Client: The target is a CBS domain protein from Halobacteria, possibly just one domain of it: MSLDDLMRTDVVTTAPETPVDKVAAVMRDENVGSVVVVADGTPVGLVTDRDIAVRVAAGGEDPSTLTAESAMTPDPVTVDDDTGVFDLCTTMCDHEVRRMPVTDDGELVGIVTLDDLIVLLTAELGNLAGVIGAESPPY

The starting design is this minibinder: QKFYFKNEKELEELLQMAEMVVPLIFKIDDDDGGDYGYSDEVRKEAKQKLIDTSEKLKAYYRARQ

Modelled complex:
Amino acid sequence: MSLDDLMRTDVVTTAPETPVDKVAAVMRDENVGSVVVVADGTPVGLVTDRDIAVRVAAGGEDPSTLTAESAMTPDPVTVDDDTGVFDLCTTMCDHEVRRMPVTDDGELVGIVTLDDLIVLLTAELGNLAGVIGAESPPY
Amino acid sequence: QKFYFKNEKELEELLQMAEMVVPLIFKIDDDDGGDYGYSDEVRKEAKQKLIDTSEKLKAYYRARQ
């Protein structure tokens, strides 16, 4: 199991100056709960639909003028594109994050998510359970 | 499949990762939508399947120790 099996390269991104109403439209259209804010190829933040809901719905801020940069969580936890999946799990768990941009020398090349990790681990364990079941006496 | 001789080591590694991930599922307050096409129902099912399958395979692994 490798990072290539887990990482998505079709990362949904936005610029720091993009208003959050447009960011939310991208979230809807791409069916994602978060968007990576990128400046000069570098991941500088994460904006979640929760961030927008808190700032706009609860906070009353204008979604046509509030920017991704203003709404984001800056300096996201990242991993290098040569990181092993075990070390990636450790990093995700230690920092208690659901999403980590993947970088190559500081430039965004992908994203890993807790949802994808859960699905992958479940599939791999299921495959082993099937092999182990075939080795055991019939039920 | 051809996991006969390496499946214990592979199982150990996968179980160690599940041991880290399962508690994380309960630590993170996750109110946002799914990521990259996962519906809430798919996410809930996947979480439950991970818990169930890892517990079954932990029992198997312990029986072989």
């Amino acid at each position: 199991m490798s990072l290539d099996d887990l990482m998505r390269t079709d990362v949904v991104t936005t610029a720091p100056e993009t208003p959050v109403d447009k960011v939310a439209a991208v979230m809807r259209d791409e069916n994602v709960g978060s968007v990576v804010v990128v400046a000069d190829g570098t991941p500088v933040g994460l904006v979640t639909d929760r961030d927008i809901a808190v700032r706009v719905a609860a906070g009353g801020e204008d979604p046509s003028t509030l920017t991704a940069e203003s709404a984001m969580t800056p300096d996201p936890v990242t991993v290098d594109d040569d990181t092993g999946v075990f070390d990636l799990c450790t990093t995700m768990c230690d920092h208690e994050v659901r999403r980590m941009p993947v970088t190559d020398d500081g430039e965004l090349v992908g994203i890993v998510t807790l949802d994808d990790l859960i699905v992958l681990l479940t599939a791999e364990l299921g495959n082993l359970a099937g092999v182990i079941g075939a080795e055991s006496p019939p039920y | 499949q051809k996991f006969y001789f390496k499946n214990e080591k592979e199982l150990e590694e996968l179980l160690q990762m599940a041991e880290m991930v399962v508690p994380l599922i309960f630590k993170i307050d996750d109110d946002d939508g799914g990521d990259y096409g996962y519906s809430d129902e798919v996410r809930k099912e996947a979480k439950q399947k991970l818990i169930d399958t890892s517990e079954k395979l932990k029992a198997y692994y312990r029986a072989r120790q």

How does it sit?

Consultant: Every structure and outcome here is predicted, and none comes from a binding measurement. The binder's two helices lie against target helices, around F86 to C93 and L114 to L128. An acidic loop between the binder's helices reaches the target's R50, R98 and R99, while its N-terminal strand meets the target's tail. Each mutant is compared with the parent sequence, the best design so far.

Client: Does Y38→P strengthen or weaken the complex?

Consultant: It weakens it, by prediction. The binder's loop tyrosine rests against target D115, D116 and V119 and hydrogen-bonds to D116. Proline cannot make that bond and only grazes the surface.

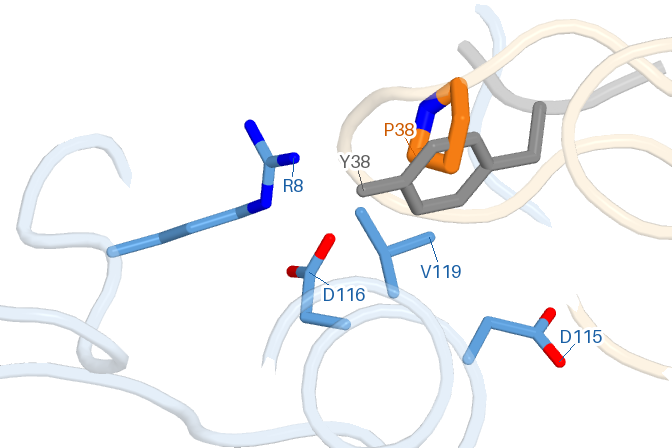
Y38→P, with the old side chain gray, the new one orange and target R8, D115, D116 and V119 blue. Each close-up shows one of several predicted models, with close polar atoms joined by dashes; some don't hold up in repeat predictions, and the text doesn't count them.

Client: Would R43→E, in the second helix, help or hurt?

Consultant: It is expected to hurt. Arginine forms a salt bridge with target D115. Glutamate puts like charges together there, which probably outweighs any relief of repulsion from target R98.

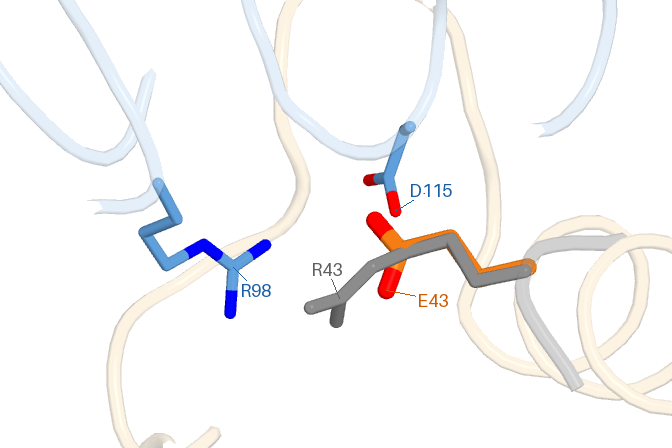
R43→E near target R98 and D115.

Client: How does L24→R, in the first helix, fare?

Consultant: Far worse, in the prediction. Leucine nestles among target M92, C93, E96 and L114, whereas arginine keeps only C93. A long, charged side chain seems ill suited to this largely nonpolar pocket.

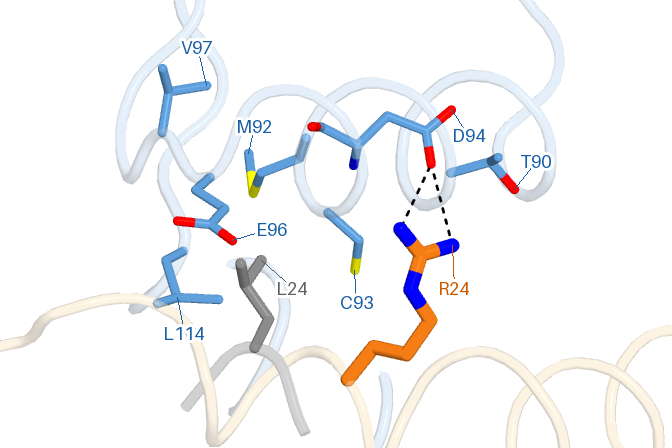
L24→R with target M92, C93, E96 and L114.

Client: Does D35→P, in the loop, make the complex stronger or weaker?

Consultant: Weaker, as modelled. Aspartate touches target T113 and pairs with target R99. Proline loses both, and its rigid backbone may also distort the loop.

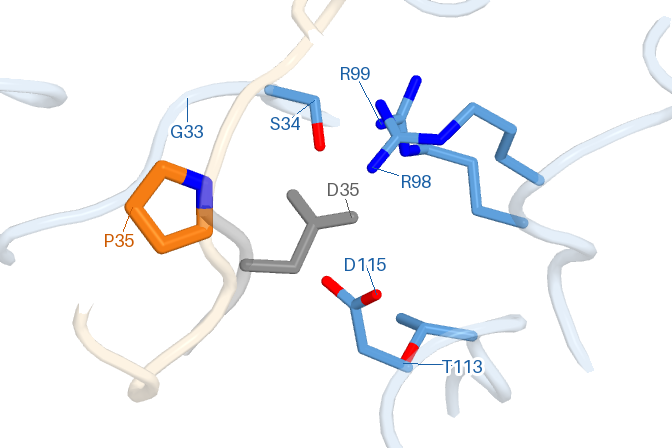
D35→P near target R99, T113 and D115.

Client: Would L24→N help or hurt the interaction?

Consultant: It is predicted to hurt a great deal. Like arginine, asparagine retains only target C93. Since it is neutral and close to leucine in size, the common problem is probably the loss of a hydrophobic side chain.

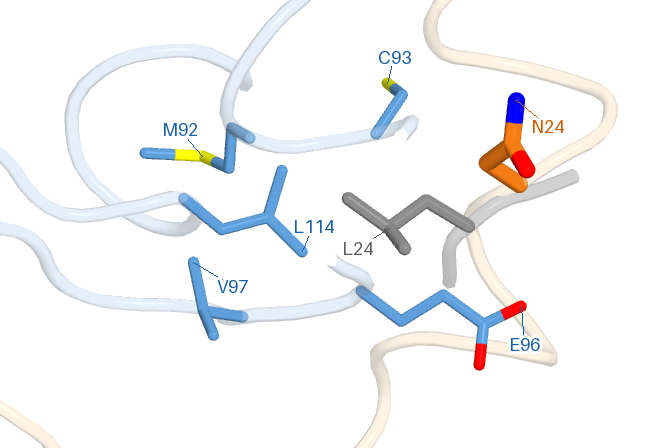
L24→N with target M92, C93, E96 and L114.

Client: How does L14→T compare with the parent sequence?

Consultant: It is predicted to fare better, and becomes the parent sequence. In the first helix, threonine keeps target E124 and L125 but gives up M1 and L128. Meanwhile, binder K2 and Y4 gain backbone hydrogen bonds to target I132 and G130. The smaller side chain may let the strand settle against the tail.

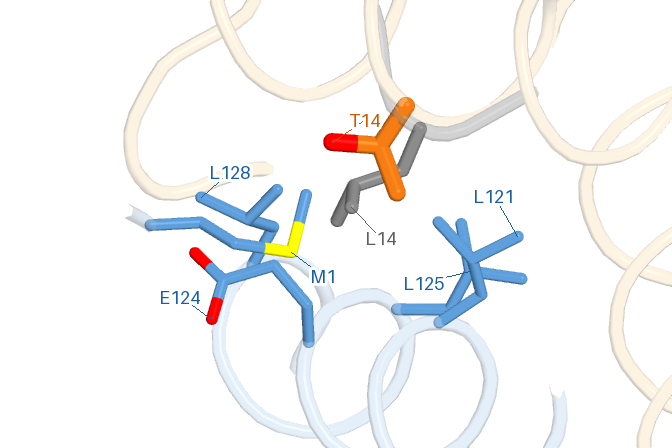
L14→T with target M1, E124, L125 and L128.

Client: On this background, does Y38→P strengthen or weaken the complex?

Consultant: The prediction is a large weakening. Proline now touches target D115, D116 and V119, but lacks tyrosine's hydrogen bond to D116. The strand's new bonds to the tail also disappear, so the damage may extend beyond the loop.

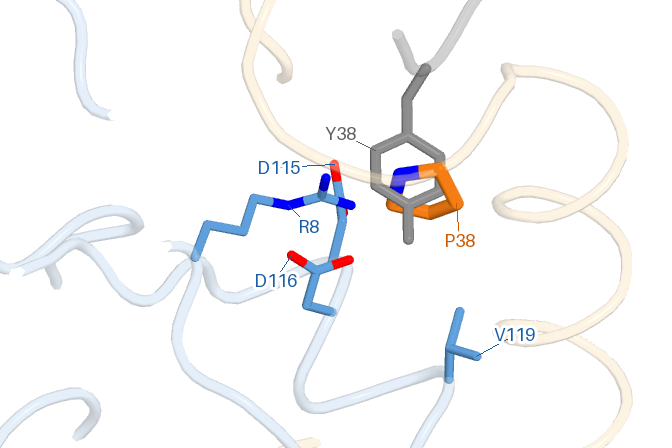
Y38→P with target D115, D116 and V119.

Client: Would L50→Y, in the second helix, help or hurt?

Consultant: Hurt, according to the model. Leucine lies on target I118, L121 and T122. Tyrosine trades I118 for L125, and the binder's strand changes its pairing with the tail. The ring may be too bulky here.

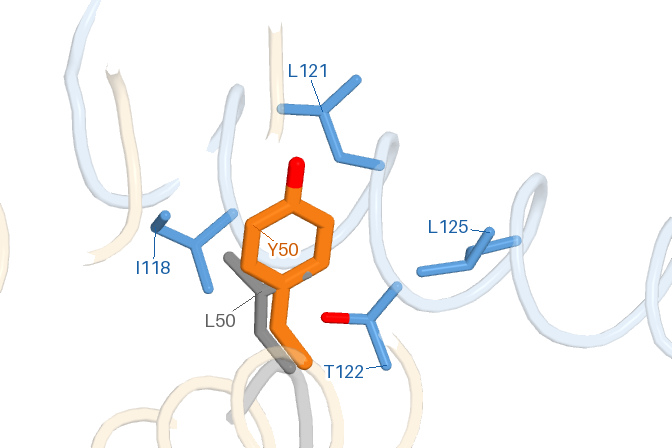
L50→Y with target I118, L121, T122 and L125.

Client: How does V42→M, in the same helix, fare?

Consultant: Better, by prediction, so it joins L14→T in the parent sequence. Neither side chain touches the target consistently. Binder D35 gains hydrogen bonds to the backbone of target G33 and S34, while binder D32 and D35 lose salt bridges to target R98. Any benefit is presumably indirect, perhaps through the loop's shape.

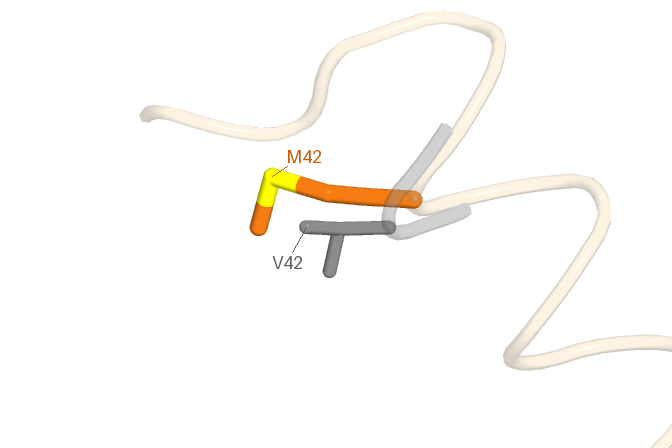
V42→M, with no target residue close enough to draw.

Client: Does Q1→K strengthen or weaken the complex?

Consultant: It is computed to weaken it. Both side chains touch target V131, so the local contacts offer no explanation. Farther away, binder D35 loses its hydrogen bonds to target G33 and S34.

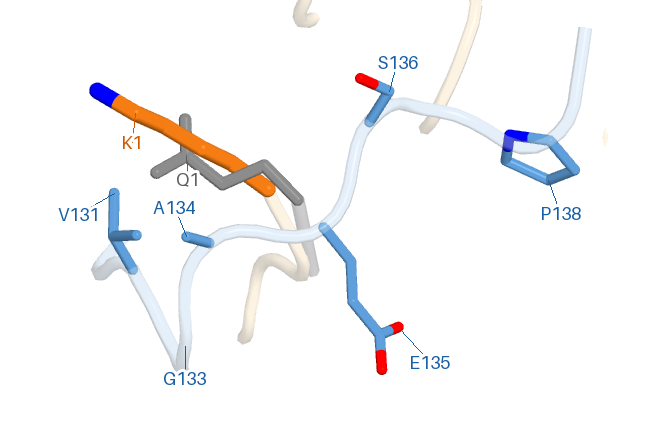
Q1→K near target V131 and E135.

Client: Would Y4→E, in the strand, help or hurt?

Consultant: Neither, really, in the prediction, and the parent sequence stays. Glutamate loses tyrosine's packing against target G130 and V131 but keeps the I132 contact and the backbone bond to G130. The backbone seems to matter more than the ring.

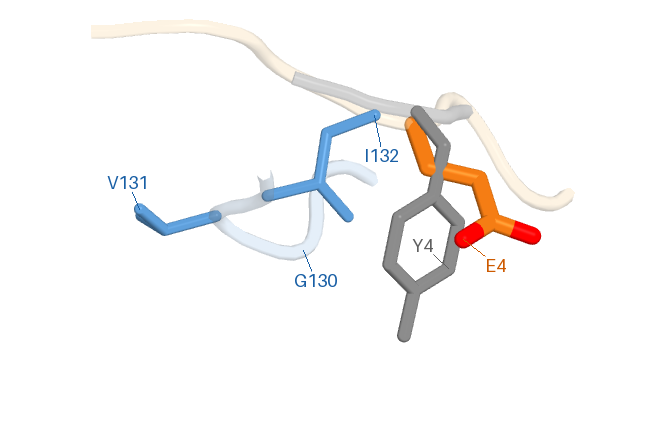
Y4→E with target G130, V131 and I132.

Client: How does Y36→E, in the loop, fare?

Consultant: Worse, as modelled. Tyrosine sits among target R8, V12, V32 and I111 and hydrogen-bonds to V12's backbone. Glutamate gains a salt bridge to target R8, but loses V12 and I111 and approaches the acidic D10. The charge pair apparently cannot replace the ring's fit.

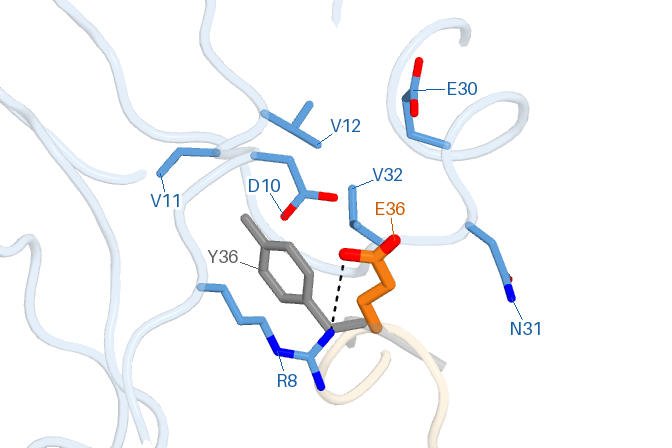
Y36→E with target R8, D10, V12 and V32.

Client: Does F3→H make the complex stronger or weaker?

Consultant: The prediction says weaker. Phenylalanine lies against target V131, while the more polar histidine finds no stable contact. Binder K2 also loses its bond to target I132, suggesting that the strand loosens.

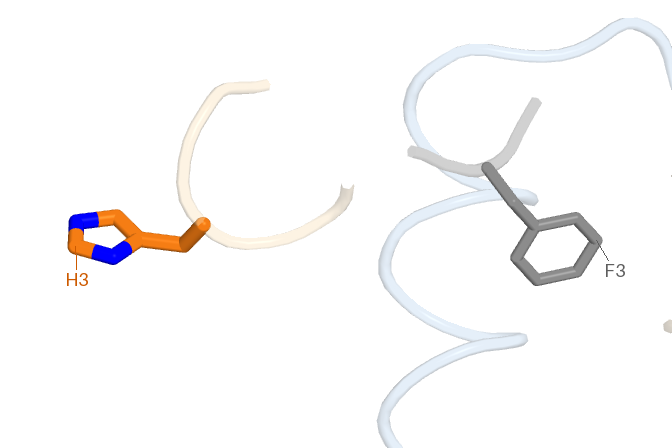
F3→H, with the old binder overlaid on the new pose and no target residue close enough to draw.

Client: Would L24→R help or hurt the current parent sequence?

Consultant: It is expected to hurt badly again. Arginine now forms a salt bridge with target D94, but still gives up leucine's contacts with M92, E96 and L114. Pairing the charge does not appear to compensate.

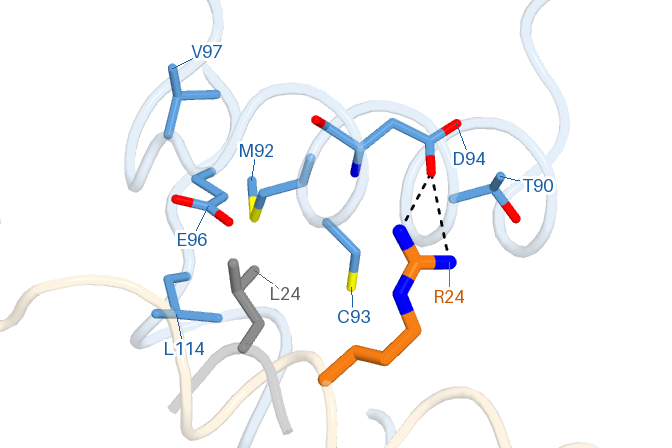
L24→R with target M92, C93, D94, E96 and L114.

Client: How does F5→L, in the strand, fare?

Consultant: It is predicted to fare worse. Phenylalanine reaches target A129, but leucine makes no lasting contact, and binder Q1 and K2 lose their hold on the tail. Being hydrophobic seems insufficient without the ring's size or shape.

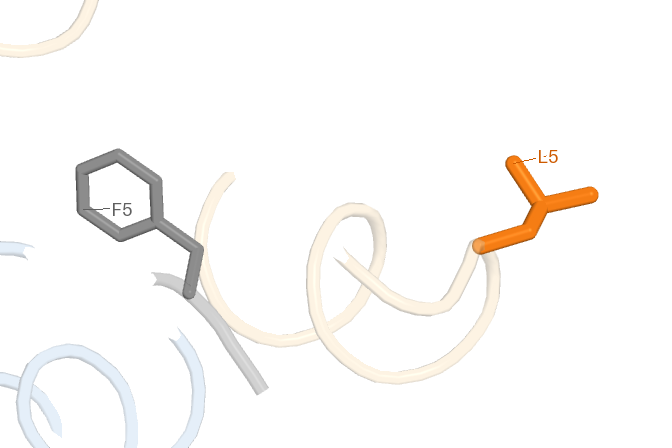
F5→L, with the old binder overlaid on the new pose and no target residue near enough to show.

Client: Does T53→V, in the second helix, strengthen or weaken the complex?

Consultant: It weakens the modelled complex. Valine keeps threonine's contact with target L125 and adds T122, which hardly explains the result. Elsewhere, binder K6 leaves target L128 and binder T14 leaves target E124, hinting at a shift in the fit.

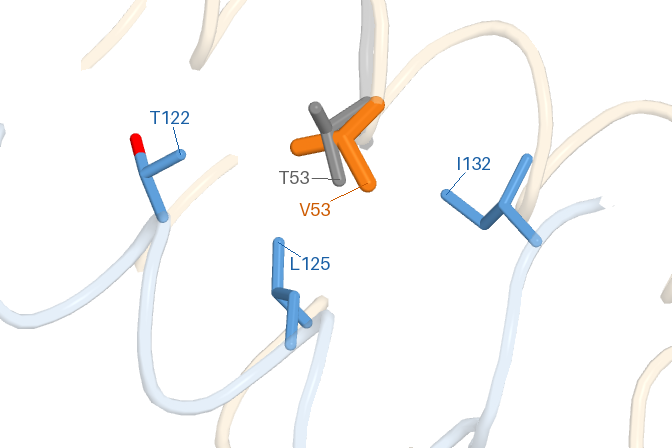
T53→V near target T122, L125 and I132.

Client: Would K2→R help or hurt?

Consultant: Neither, by prediction, so the parent sequence is kept. Both residues touch target I132 and bond to it backbone to backbone, as one might expect from such similar side chains.

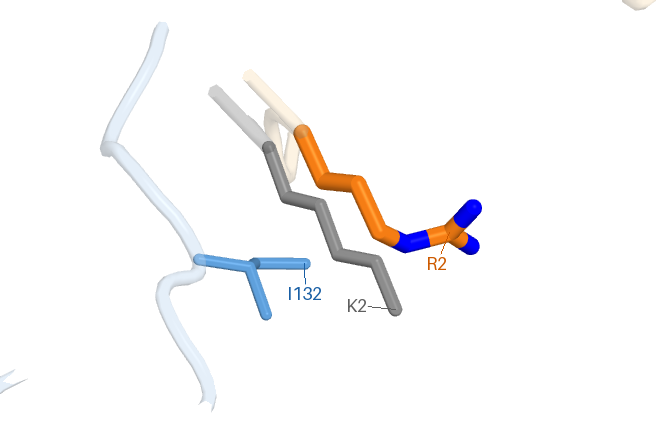
K2→R beside target I132.

Client: How does Y38→W fare?

Consultant: Worse, in the prediction. Tryptophan preserves tyrosine's contacts with target D115 and V119 and a hydrogen bond to D116, so these do not account for the decline. The larger ring may alter the loop's position.

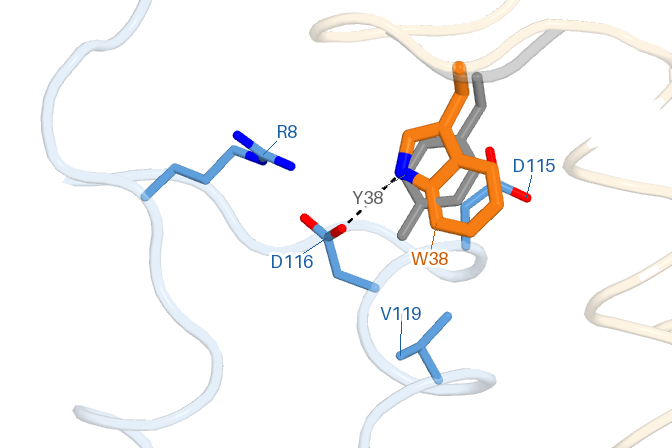
Y38→W with target D115, D116 and V119.

Client: Which design is best overall?

Consultant: The one carrying L14→T and V42→M. It is predicted to be far better than the start, with a confidently modelled interface: QKFYFKNEKELEETLQMAEMVVPLIFKIDDDDGGDYGYSDEMRKEAKQKLIDTSEKLKAYYRARQ

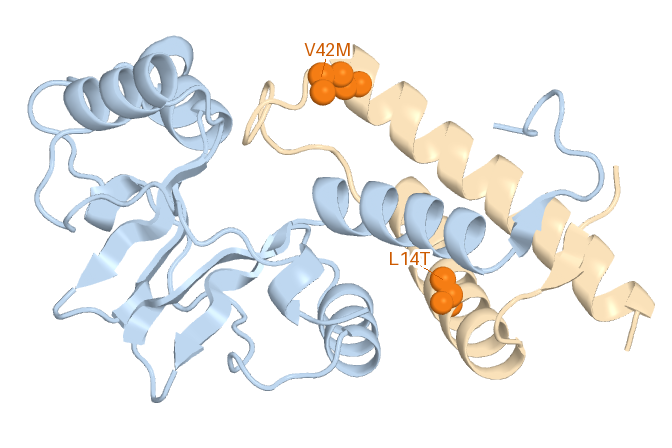
The final complex, with the target pale blue, the binder pale orange and side chains that differ from the start as orange spheres.

Client: What does this target want from a binder?

Consultant: The predictions favor a hydrophobic helical face, above all binder L24 in the pocket by target M92, C93 and L114. Binder M17, M20 and V21 extend that face, though no mutant tests them. Leucine is favored over tyrosine at binder position 50, threonine over leucine at 14 and over valine at 53, and methionine over valine at 42, away from the interface.

In and beside the binder's loop, they favor tyrosines at 36 and 38, an aspartate at 35 facing target R99, and a positive charge at 43 facing target D115. The binder's strand does best with phenylalanines at 3 and 5 and backbone pairing to target G130 and I132, while positions 2 and 4 tolerate the replacements tried.

The predictions argue against polar side chains at binder position 24, proline at 35 or 38, tryptophan at 38, glutamate at 36 or 43, and lysine at 1. They also warn against trading snug packing for a salt bridge.